# Designing a minibinder against an IS200-like transposase domain

The target was a bacterial transposase IS200-like domain-containing protein.

Target sequence: MARPLRLEYENAVYHVTSRGNSGTEIFIEDVDREHFLEVLANAIDRFGWICHAYCLMATHYHILIETSEPNLSRGMRHLNGVYTQWFNRQHARFGHLVQGRFKSILVEKESYLLELAHYIVINPVR

Starting binder, 66 residues: MKVLKGNVKIRTYKGKPYAELSAYVEDDNGDILQIVFITDPNELTKEELREKALEAAKIFLELIEQ

A model of the two together, with the target as the first chain:
């Protein structure tokens, strides 16, 4: 198996995980979660994504993102970068908040989207 | 991890309705996690959407635990 440099596809669904450096909390207060979701909504609009699911934990997050163009890495850099800049200002921090390489797993549409997509077809955030 | 319950909110973004489906999950430490799914309500009742959220959460948890 070739070692991927992050294969990115149009019309693909990814389970994406980003984690704070060295176990650092990336969501300390509810305002942090609310702002992350604002940045996520902006990234969705900017990059033409569909977000199917999210789960925000203290030190990491999971998102289920569908891309229309092969732009996952560009969009993730925007999402994490904008959130990090805001987080650092809010909490008087400097430097990287989130590990530089997010984890992504290509999700087979049959294994997940069949049960949701039968009733869920369209991006609701447009 | 164990799925506990679901909740459904119908929200509006830029004039379009969408369903926010929450599944609450208890991890092995007893902490409560919230998994949120974003979908088109598609004329389904809140109870039908809630049932779909619980099913989707089980599948999502299997993905996470791999």
């Amino acid at each position: 198996m070739a070692r991927p440099l992050r294969l990115e596809y149009e019309n693909a669904v990814y389970h994406v995980t980003s984690r704070g450096n060295s176990g650092t909390e990336i969501f300390i207060e509810d305002v942090d979660r609310e702002h992350f979701l604002e940045v996520l909504a902006n990234a969705i609009d900017r990059f033409g994504w569909i977000c199917h699911a999210y789960c925000l934990m203290a030190t990491h997050y999971h998102i289920l993102i569908e891309t229309s163009e092969p732009n996952l890495s560009r969009g993730m850099r925007h999402l994490n970068g904008v959130y990090t800049q805001w987080f650092n200002r809010q909490h008087a921090r400097f430097g990287h908040l989130v590990q530089g390489r997010f984890k992504s797993i290509l999700v087979e549409k049959e294994s997940y989207l069949l049960e949701l997509a039968h009733y869920i077809v369209i991006n609701p955030v447009r | 991890m164990k799925v506990l319950k679901g909740n459904v909110k119908i929200r509006t973004y830029k004039g379009k309705p969408y369903a926010e489906l929450s599944a609450y999950v208890e991890d092995d430490n007893g902490d409560i996690l919230q998994i949120v799914f974003i979908t088109d309500p598609n004329e389904l009742t809140k109870e039908e959407l809630r049932e779909k959220a619980l099913e989707a959460a089980k599948i999502f948890l299997e993905l996470i635990e791999q």

All structures and binding outcomes here were computed, and none was tested by experiment.

## 1. Lys16→Ser and Ala56→Val

The binder's Lys16, on strand 2, had no steady target contact, while its helical Ala56 rested against target Leu116. The mutant was predicted to bind more weakly than the starting design, which remained the incumbent. It could not be placed reliably on the target. Valine's branched β-carbon suits helices poorly, but either mutation could have been responsible.

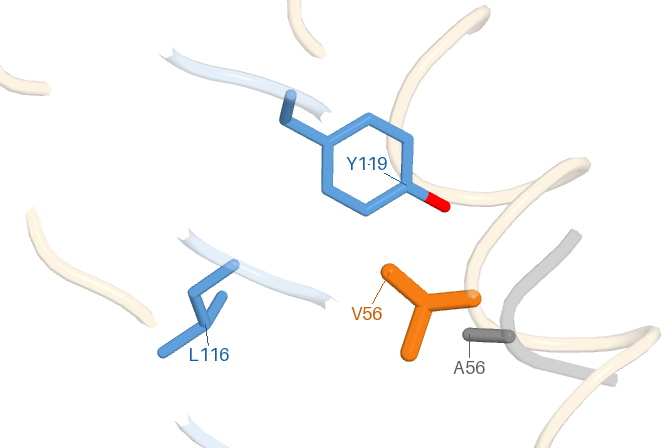
Ala56→Val near target Leu116 and Tyr119, with the old side chain gray, the new one orange and target residues blue. Only one of the repeated predictions is pictured each time, with dashes for its possible hydrogen bonds; a bond that most other predictions lack is treated as absent in the text.

## 2. Thr39→Lys and Ile59→Met

Thr39, on the binder's strand 3, had no steady partner, whereas Ile59 in the helix lay against target Tyr112 and Glu115. The mutations left a weaker predicted binder, with an uncertain binding position. Flexible methionine may have filled the space less well than isoleucine.

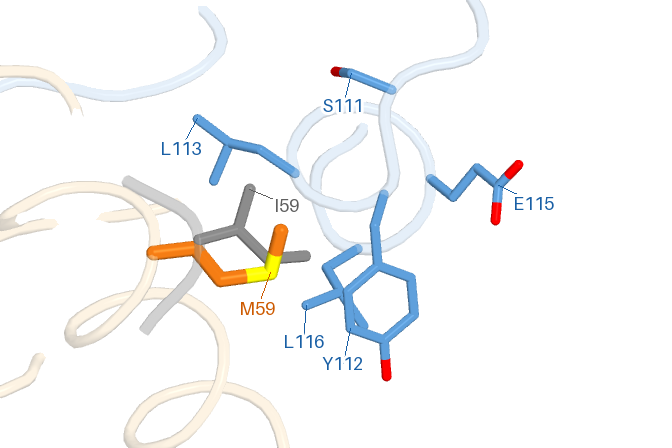
Ile59→Met near target Tyr112, Glu115 and Leu116.

## 3. Asn29→Asp and Asn42→Gly

Of these two binder loop residues, only Asn42 reached the target, grazing Tyr119. The pair was predicted to be roughly neutral for binding and was not kept. Neither replacement held a contact, although the binder's Ala56 and Ile64 gained target Ile120 and His15, respectively. Both asparagines appeared dispensable.

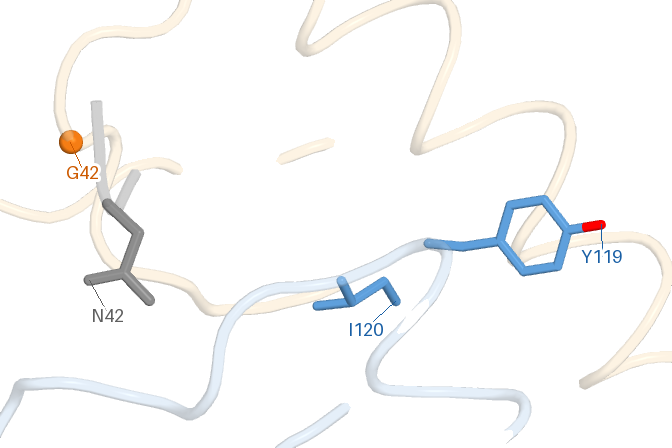
Asn42→Gly near target Tyr119 and Ile120.

## 4. Phe37→Gln and Leu44→Ile

Phe37 sat against target Ala53, between two strand 3 residues whose backbones hydrogen-bonded to the target. Loop residue Leu44 had no regular partner. As a result of the mutations, predicted affinity fell sharply, and no dependable complex emerged. Losing a ring at the center of the paired strand was the likelier cause.

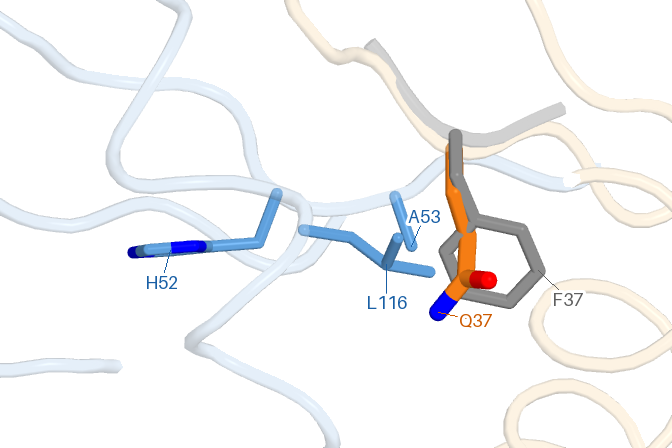
Phe37→Gln near target His52, Ala53 and Leu116.

## 5. Ile38→Tyr and Leu44→Tyr

The binder's Ile38 formed a backbone hydrogen bond with target His52, while Leu44 lay off the interface. Predicted affinity following these mutations was lower. Tyr38 kept the bond and reached target Tyr54, Tyr119 and Val121, and Tyr44 found no partner. The binder also shifted, its Ile59 gaining target Leu113 and its Leu63 losing target Tyr112. The added contacts may not have repaid that rearrangement.

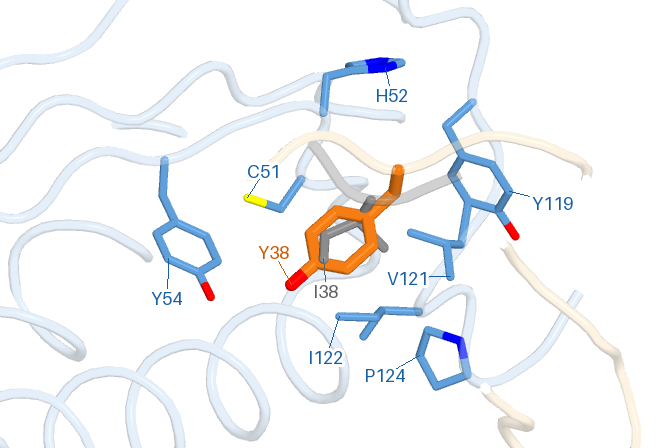
Ile38→Tyr near target His52, Tyr54, Tyr119 and Val121.

## 6. Phe37→Asp, Asp40→Gln, Phe60→Trp and Ile64→Val

Phe37 covered target Ala53, the loop's Asp40 brushed target Tyr119, and helical Phe60 and Ile64 both met target His62. This binder was predicted to bind far more weakly than the incumbent and had no reliable placement. Burying a charge at position 37 would be costly, though four simultaneous mutations prevented assigning blame.

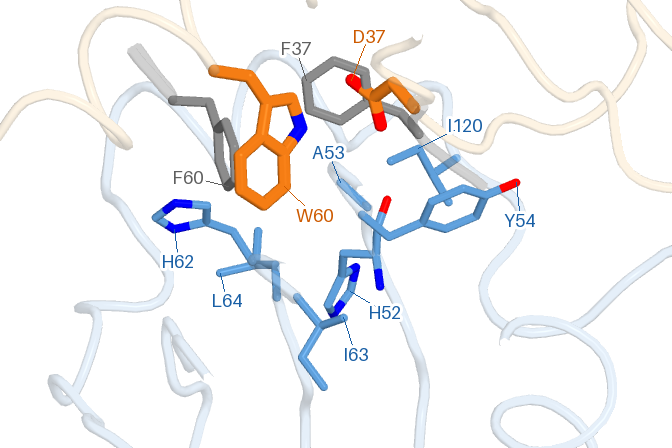
Phe60→Trp and Phe37→Asp near target Ala53, Tyr54 and His62.

## 7. Thr39→Val and Ala56→Leu

Strand residue Thr39 lacked a steady contact, and helix residue Ala56 touched target Leu116. The mutations left a stronger predicted binder, which became the incumbent.

Neither new side chain held a steady target contact. The binder shifted, bringing its Asn42 against target Ile120 and its Ile64 against target His15. It lost the salt bridge from Lys14 to target Asp45 and the contact from Leu63 to target Tyr112. Valine suits strands and leucine suits helices, so the benefit may have come through the binder's own fold.

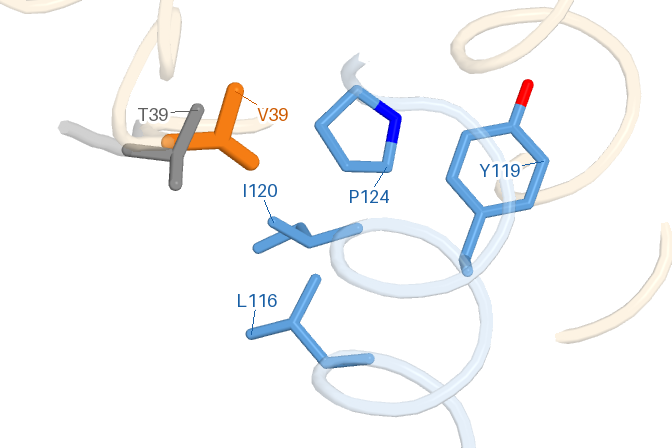
Thr39→Val near target Leu116, Tyr119 and Ile120.

## 8. Lys14→Glu, Leu33→Tyr, Ile38→Gln and Lys52→Met

In the incumbent, Lys14 grazed target Asp45 from a loop and helical Lys52 leaned on target Ile120. On strand 3, Leu33 met target Met57 and Ile38 bonded to target His52. The set was predicted to be detrimental to binding.

Tyr33 and Gln38 preserved their predecessors' contacts, but Glu14 had none and Met52 only skimmed target Leu116 and Tyr119. The binder's Asn42 also lost target Ile120. Thinner nonpolar packing, or an acid placed near Asp45, could have contributed.

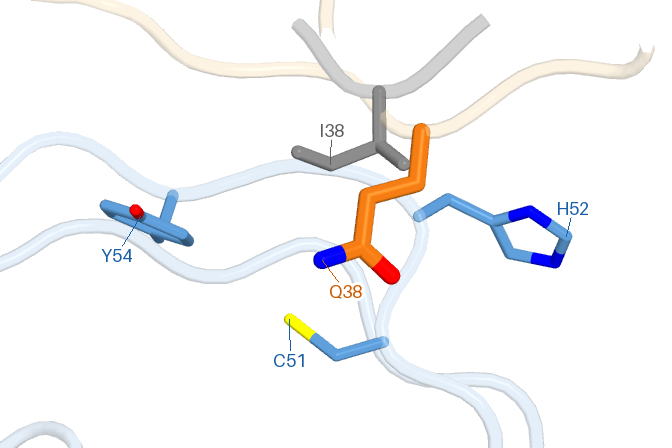
Ile38→Gln near target Cys51, His52 and Tyr54.

## 9. Gln34→Glu and Ile38→Phe

On strand 3, Gln34 lightly touched target Tyr54, Cys55 and Leu56, and Ile38 supplied its backbone bond to target His52. As a result of the mutations, predicted affinity increased, and both were carried forward.

Glu34 kept the same light contacts. Phe38 retained the bond and laid its ring against target Cys51 and Tyr54, although binder Asn42 lost target Ile120. Nonpolar packing beside the paired backbones plausibly helped, but Glu34 may have shared the credit.

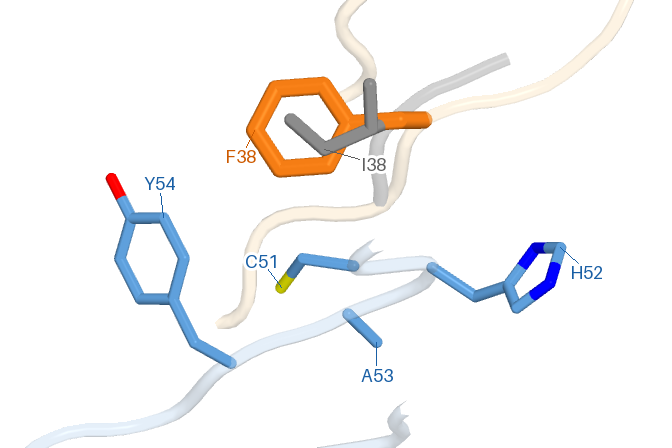
Ile38→Phe near target Cys51, His52 and Tyr54.

## 10. Lys16→Arg and Glu55→Asp

Neither strand residue Lys16 nor helix residue Glu55 steadily touched the incumbent's target. Predicted affinity following the mutations was essentially unchanged, and the incumbent stayed. Neither replacement made contact, though binder Phe60 picked up target Ala53. Conserving charge at noncontacting positions seemed to matter little.

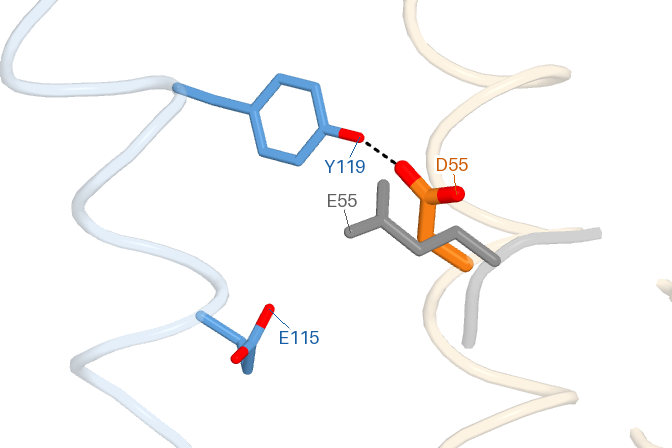
Glu55→Asp near target Glu115 and Tyr119.

## 11. Lys16→Leu and Glu34→Tyr

Lys16 had no steady partner, and Glu34 skimmed target Tyr54, Cys55 and Leu56. The mutant was predicted to bind far more weakly than the incumbent. Leu16 made no contact, Tyr34 grazed only Tyr54 and Cys55, and binder Phe60 gained target Ala53. These small differences did not explain so large a loss.

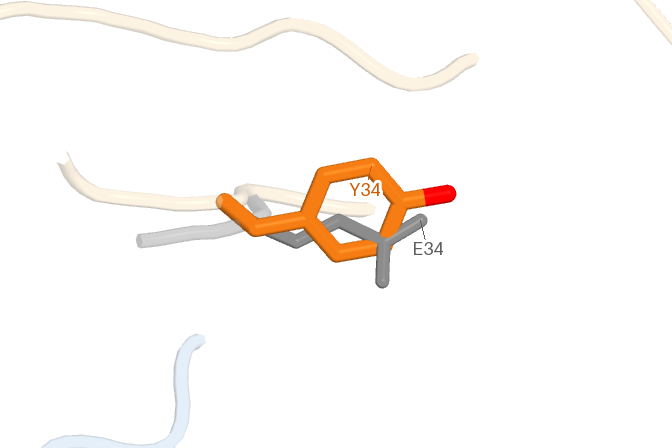
Glu34→Tyr, with no target residue close enough to be drawn.

## 12. Phe38→Trp and Asn42→Glu

Phe38 lay against target Cys51 and Tyr54 and bonded to His52, while the loop's Asn42 brushed target His118. The mutations left a weaker predicted binder. Yet Trp38 kept those contacts and added target Ile122 and Pro124. Binder Glu42 and Asp40 settled against target His118, and Glu55 against target Tyr112. Tryptophan may have been too bulky, or the acids costly to shield from water.

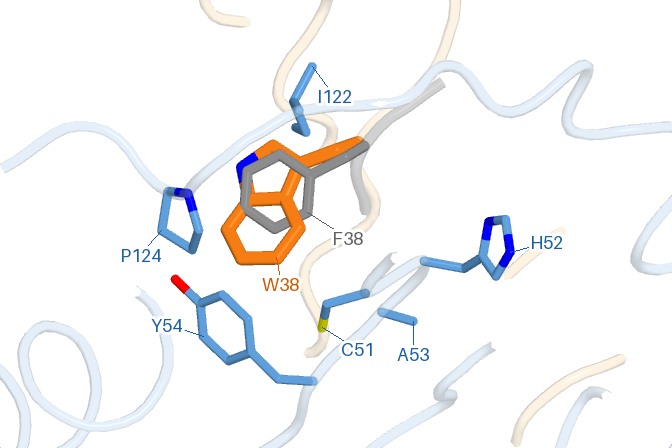
Phe38→Trp near target Cys51, Tyr54, Ile122 and Pro124.

## 13. Tyr13→Lys and Glu34→Trp

Tyr13, on strand 1, just reached target Asp45, and Glu34 lightly touched target Tyr54, Cys55 and Leu56. The pair was predicted to be severely detrimental to binding. Both replacements kept the same faint contacts, leaving the loss unexplained. As in round 11, however, an aromatic residue had displaced Glu34, suggesting that this position disfavored large rings.

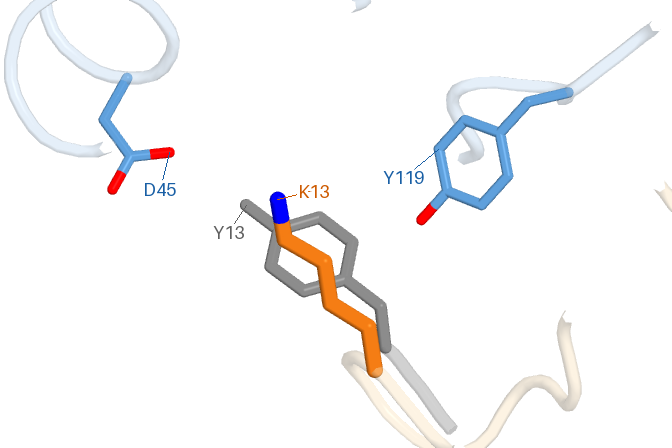
Tyr13→Lys near target Asp45 and Tyr119.

## 14. Asp40→Trp and Leu44→His

Within one binder loop, Asp40 rested on target Ile120 and Leu44 had no steady partner. As a result of the mutations, predicted affinity decreased. Trp40 only grazed target Tyr119, Ile120 and Val121, and His44 made no contact. The large ring apparently found no pocket to replace the smaller residue's close fit.

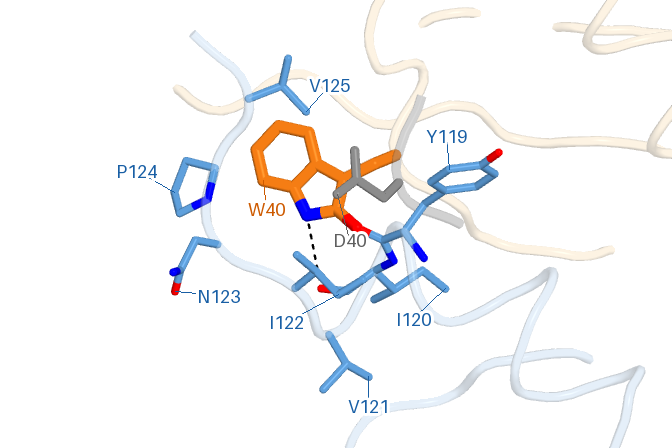
Asp40→Trp near target Tyr119, Ile120 and Val121.

## 15. Asp40→Tyr and Leu56→Ile

Asp40 contacted target Ile120, while helical Leu56 held no steady contact. Predicted affinity following the mutations was much lower. The binder shifted, leaving Tyr40 faintly touching target Leu5 and Ile56 against target Leu113 and Leu116. Either a ring at position 40, as in round 14, or a β-branched residue at 56, as in round 1, may have been unfavorable.

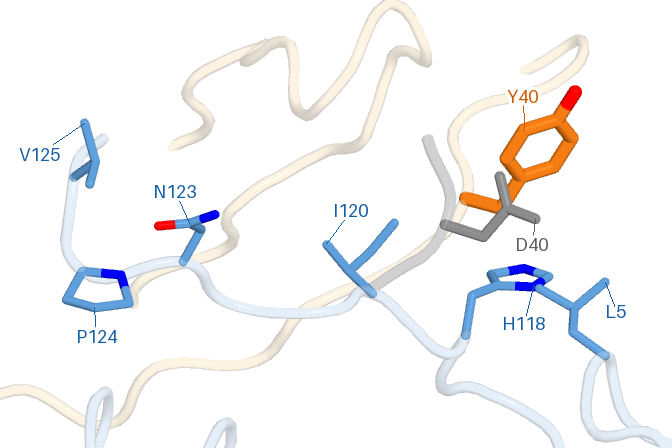
Asp40→Tyr near target Leu5, His118 and Ile120.

## 16. Phe38→Tyr, Val39→Ile, Leu49→Phe and Ile64→Pro

Phe38 engaged target Cys51, His52 and Tyr54, and Ile64 met target His15 and His62. Strand residue Val39 and helix residue Leu49 had no steady partners. This binder was predicted to bind far more weakly, and its position could not be established. Proline, which lacks a backbone NH, may have disrupted the end of the helix, although the other mutations remained suspects.

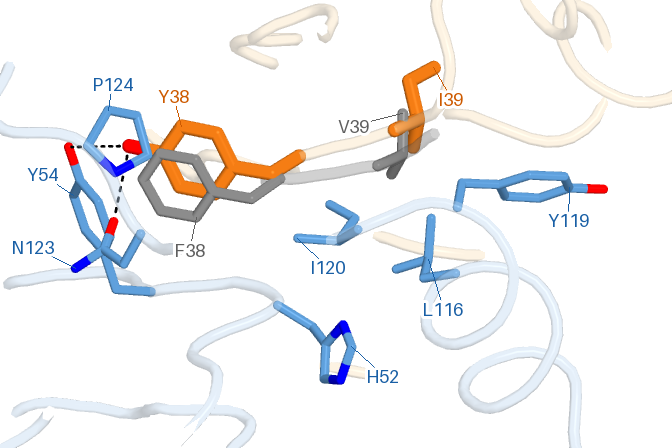
Phe38→Tyr and Val39→Ile near target His52, Tyr54 and Ile120.

## 17. Leu44→Tyr and Leu49→Asp

Neither the loop's Leu44 nor the helix's Leu49 steadily touched the target. The mutations left a much weaker predicted binder. Tyr44 skimmed target Leu116 and Ala117, Asp49 made no contact, and binder Met1 gained target Met57. The contacts offered little explanation, but the leucines may have supported the binder's fold.

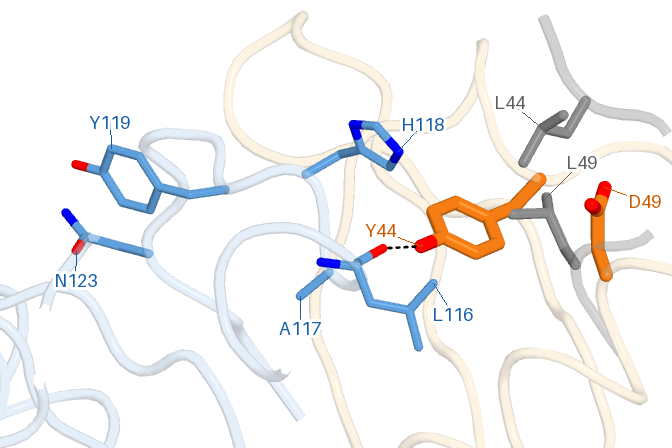
Leu44→Tyr and Leu49→Asp near target Leu116, Ala117 and His118.

## 18. Tyr13→His, Glu26→Leu, Phe37→His and Ile64→Met

Tyr13 grazed target Asp45, and Glu26 on strand 2 had no partner. Phe37 covered target Ala53, and Ile64 met target His15 and His62. The set was predicted to benefit binding, and it became the incumbent.

His13 and Leu26 made no steady contact, and Met64 kept only His62. His37 still covered Ala53 and now both touched and hydrogen-bonded to target Tyr112. The binder shifted: Lys52 formed a salt bridge with target Glu115, Leu56 met target Tyr112 and Glu115, and Phe38 lost target Cys51. Unlike glutamine or aspartate, histidine kept a ring while offering a polar group, a plausible advantage that was never tested alone.

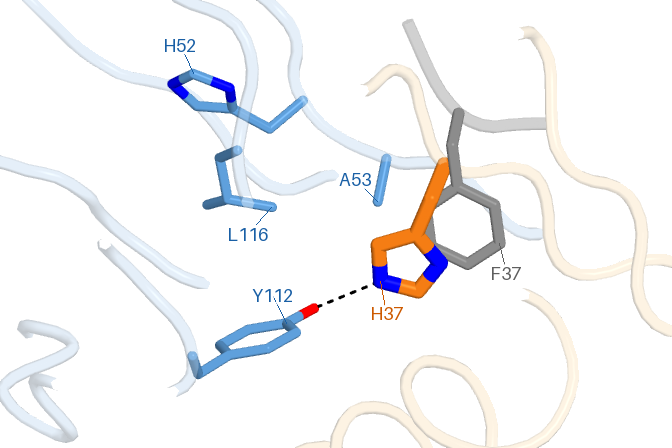
Phe37→His near target His52, Ala53, Tyr112 and Leu116.

## The best design

The round 18 design was best overall, with a confidently modelled interface and far stronger predicted binding than the start. It carried Tyr13→His, Glu26→Leu, Gln34→Glu, Phe37→His, Ile38→Phe, Thr39→Val, Ala56→Leu and Ile64→Met.

Final sequence: MKVLKGNVKIRTHKGKPYAELSAYVLDDNGDILEIVHFVDPNELTKEELREKALELAKIFLELMEQ

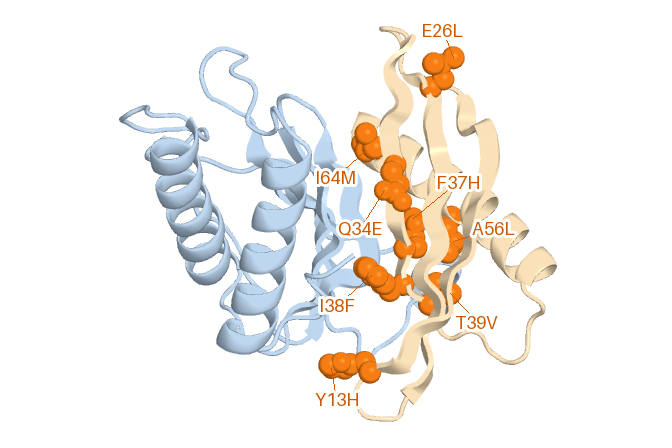
The final complex, with the target pale blue, the binder pale orange and side chains differing from the start as orange spheres.

## What this target wants

The predictions favored a binder strand paired with the target's sheet, with the backbones of Val36 and Phe38 bonded to target Tyr54 and His52. Nonpolar Leu33 and Ile35 covered target Cys55, with Leu33 also reaching Met57. The best combination had a ring capable of hydrogen bonding to target Tyr112 at position 37, phenylalanine at 38 and glutamate at 34.

Along the binder's helix, the favored arrangement placed a positive charge at 52 opposite target Glu115. Aliphatic residues at 56, 59 and 63 surrounded target Tyr112, while Phe60 and Met64 covered target His62.

The predictions disfavored designs with glutamine or aspartate at 37, tyrosine, tryptophan or glutamine at 38, large rings at 34 or 40, β-branched residues at 56, or replacements for Leu44 and Leu49. Because mutations always came in groups, these preferences remained inferences, and additional contacts alone did not ensure better predicted binding.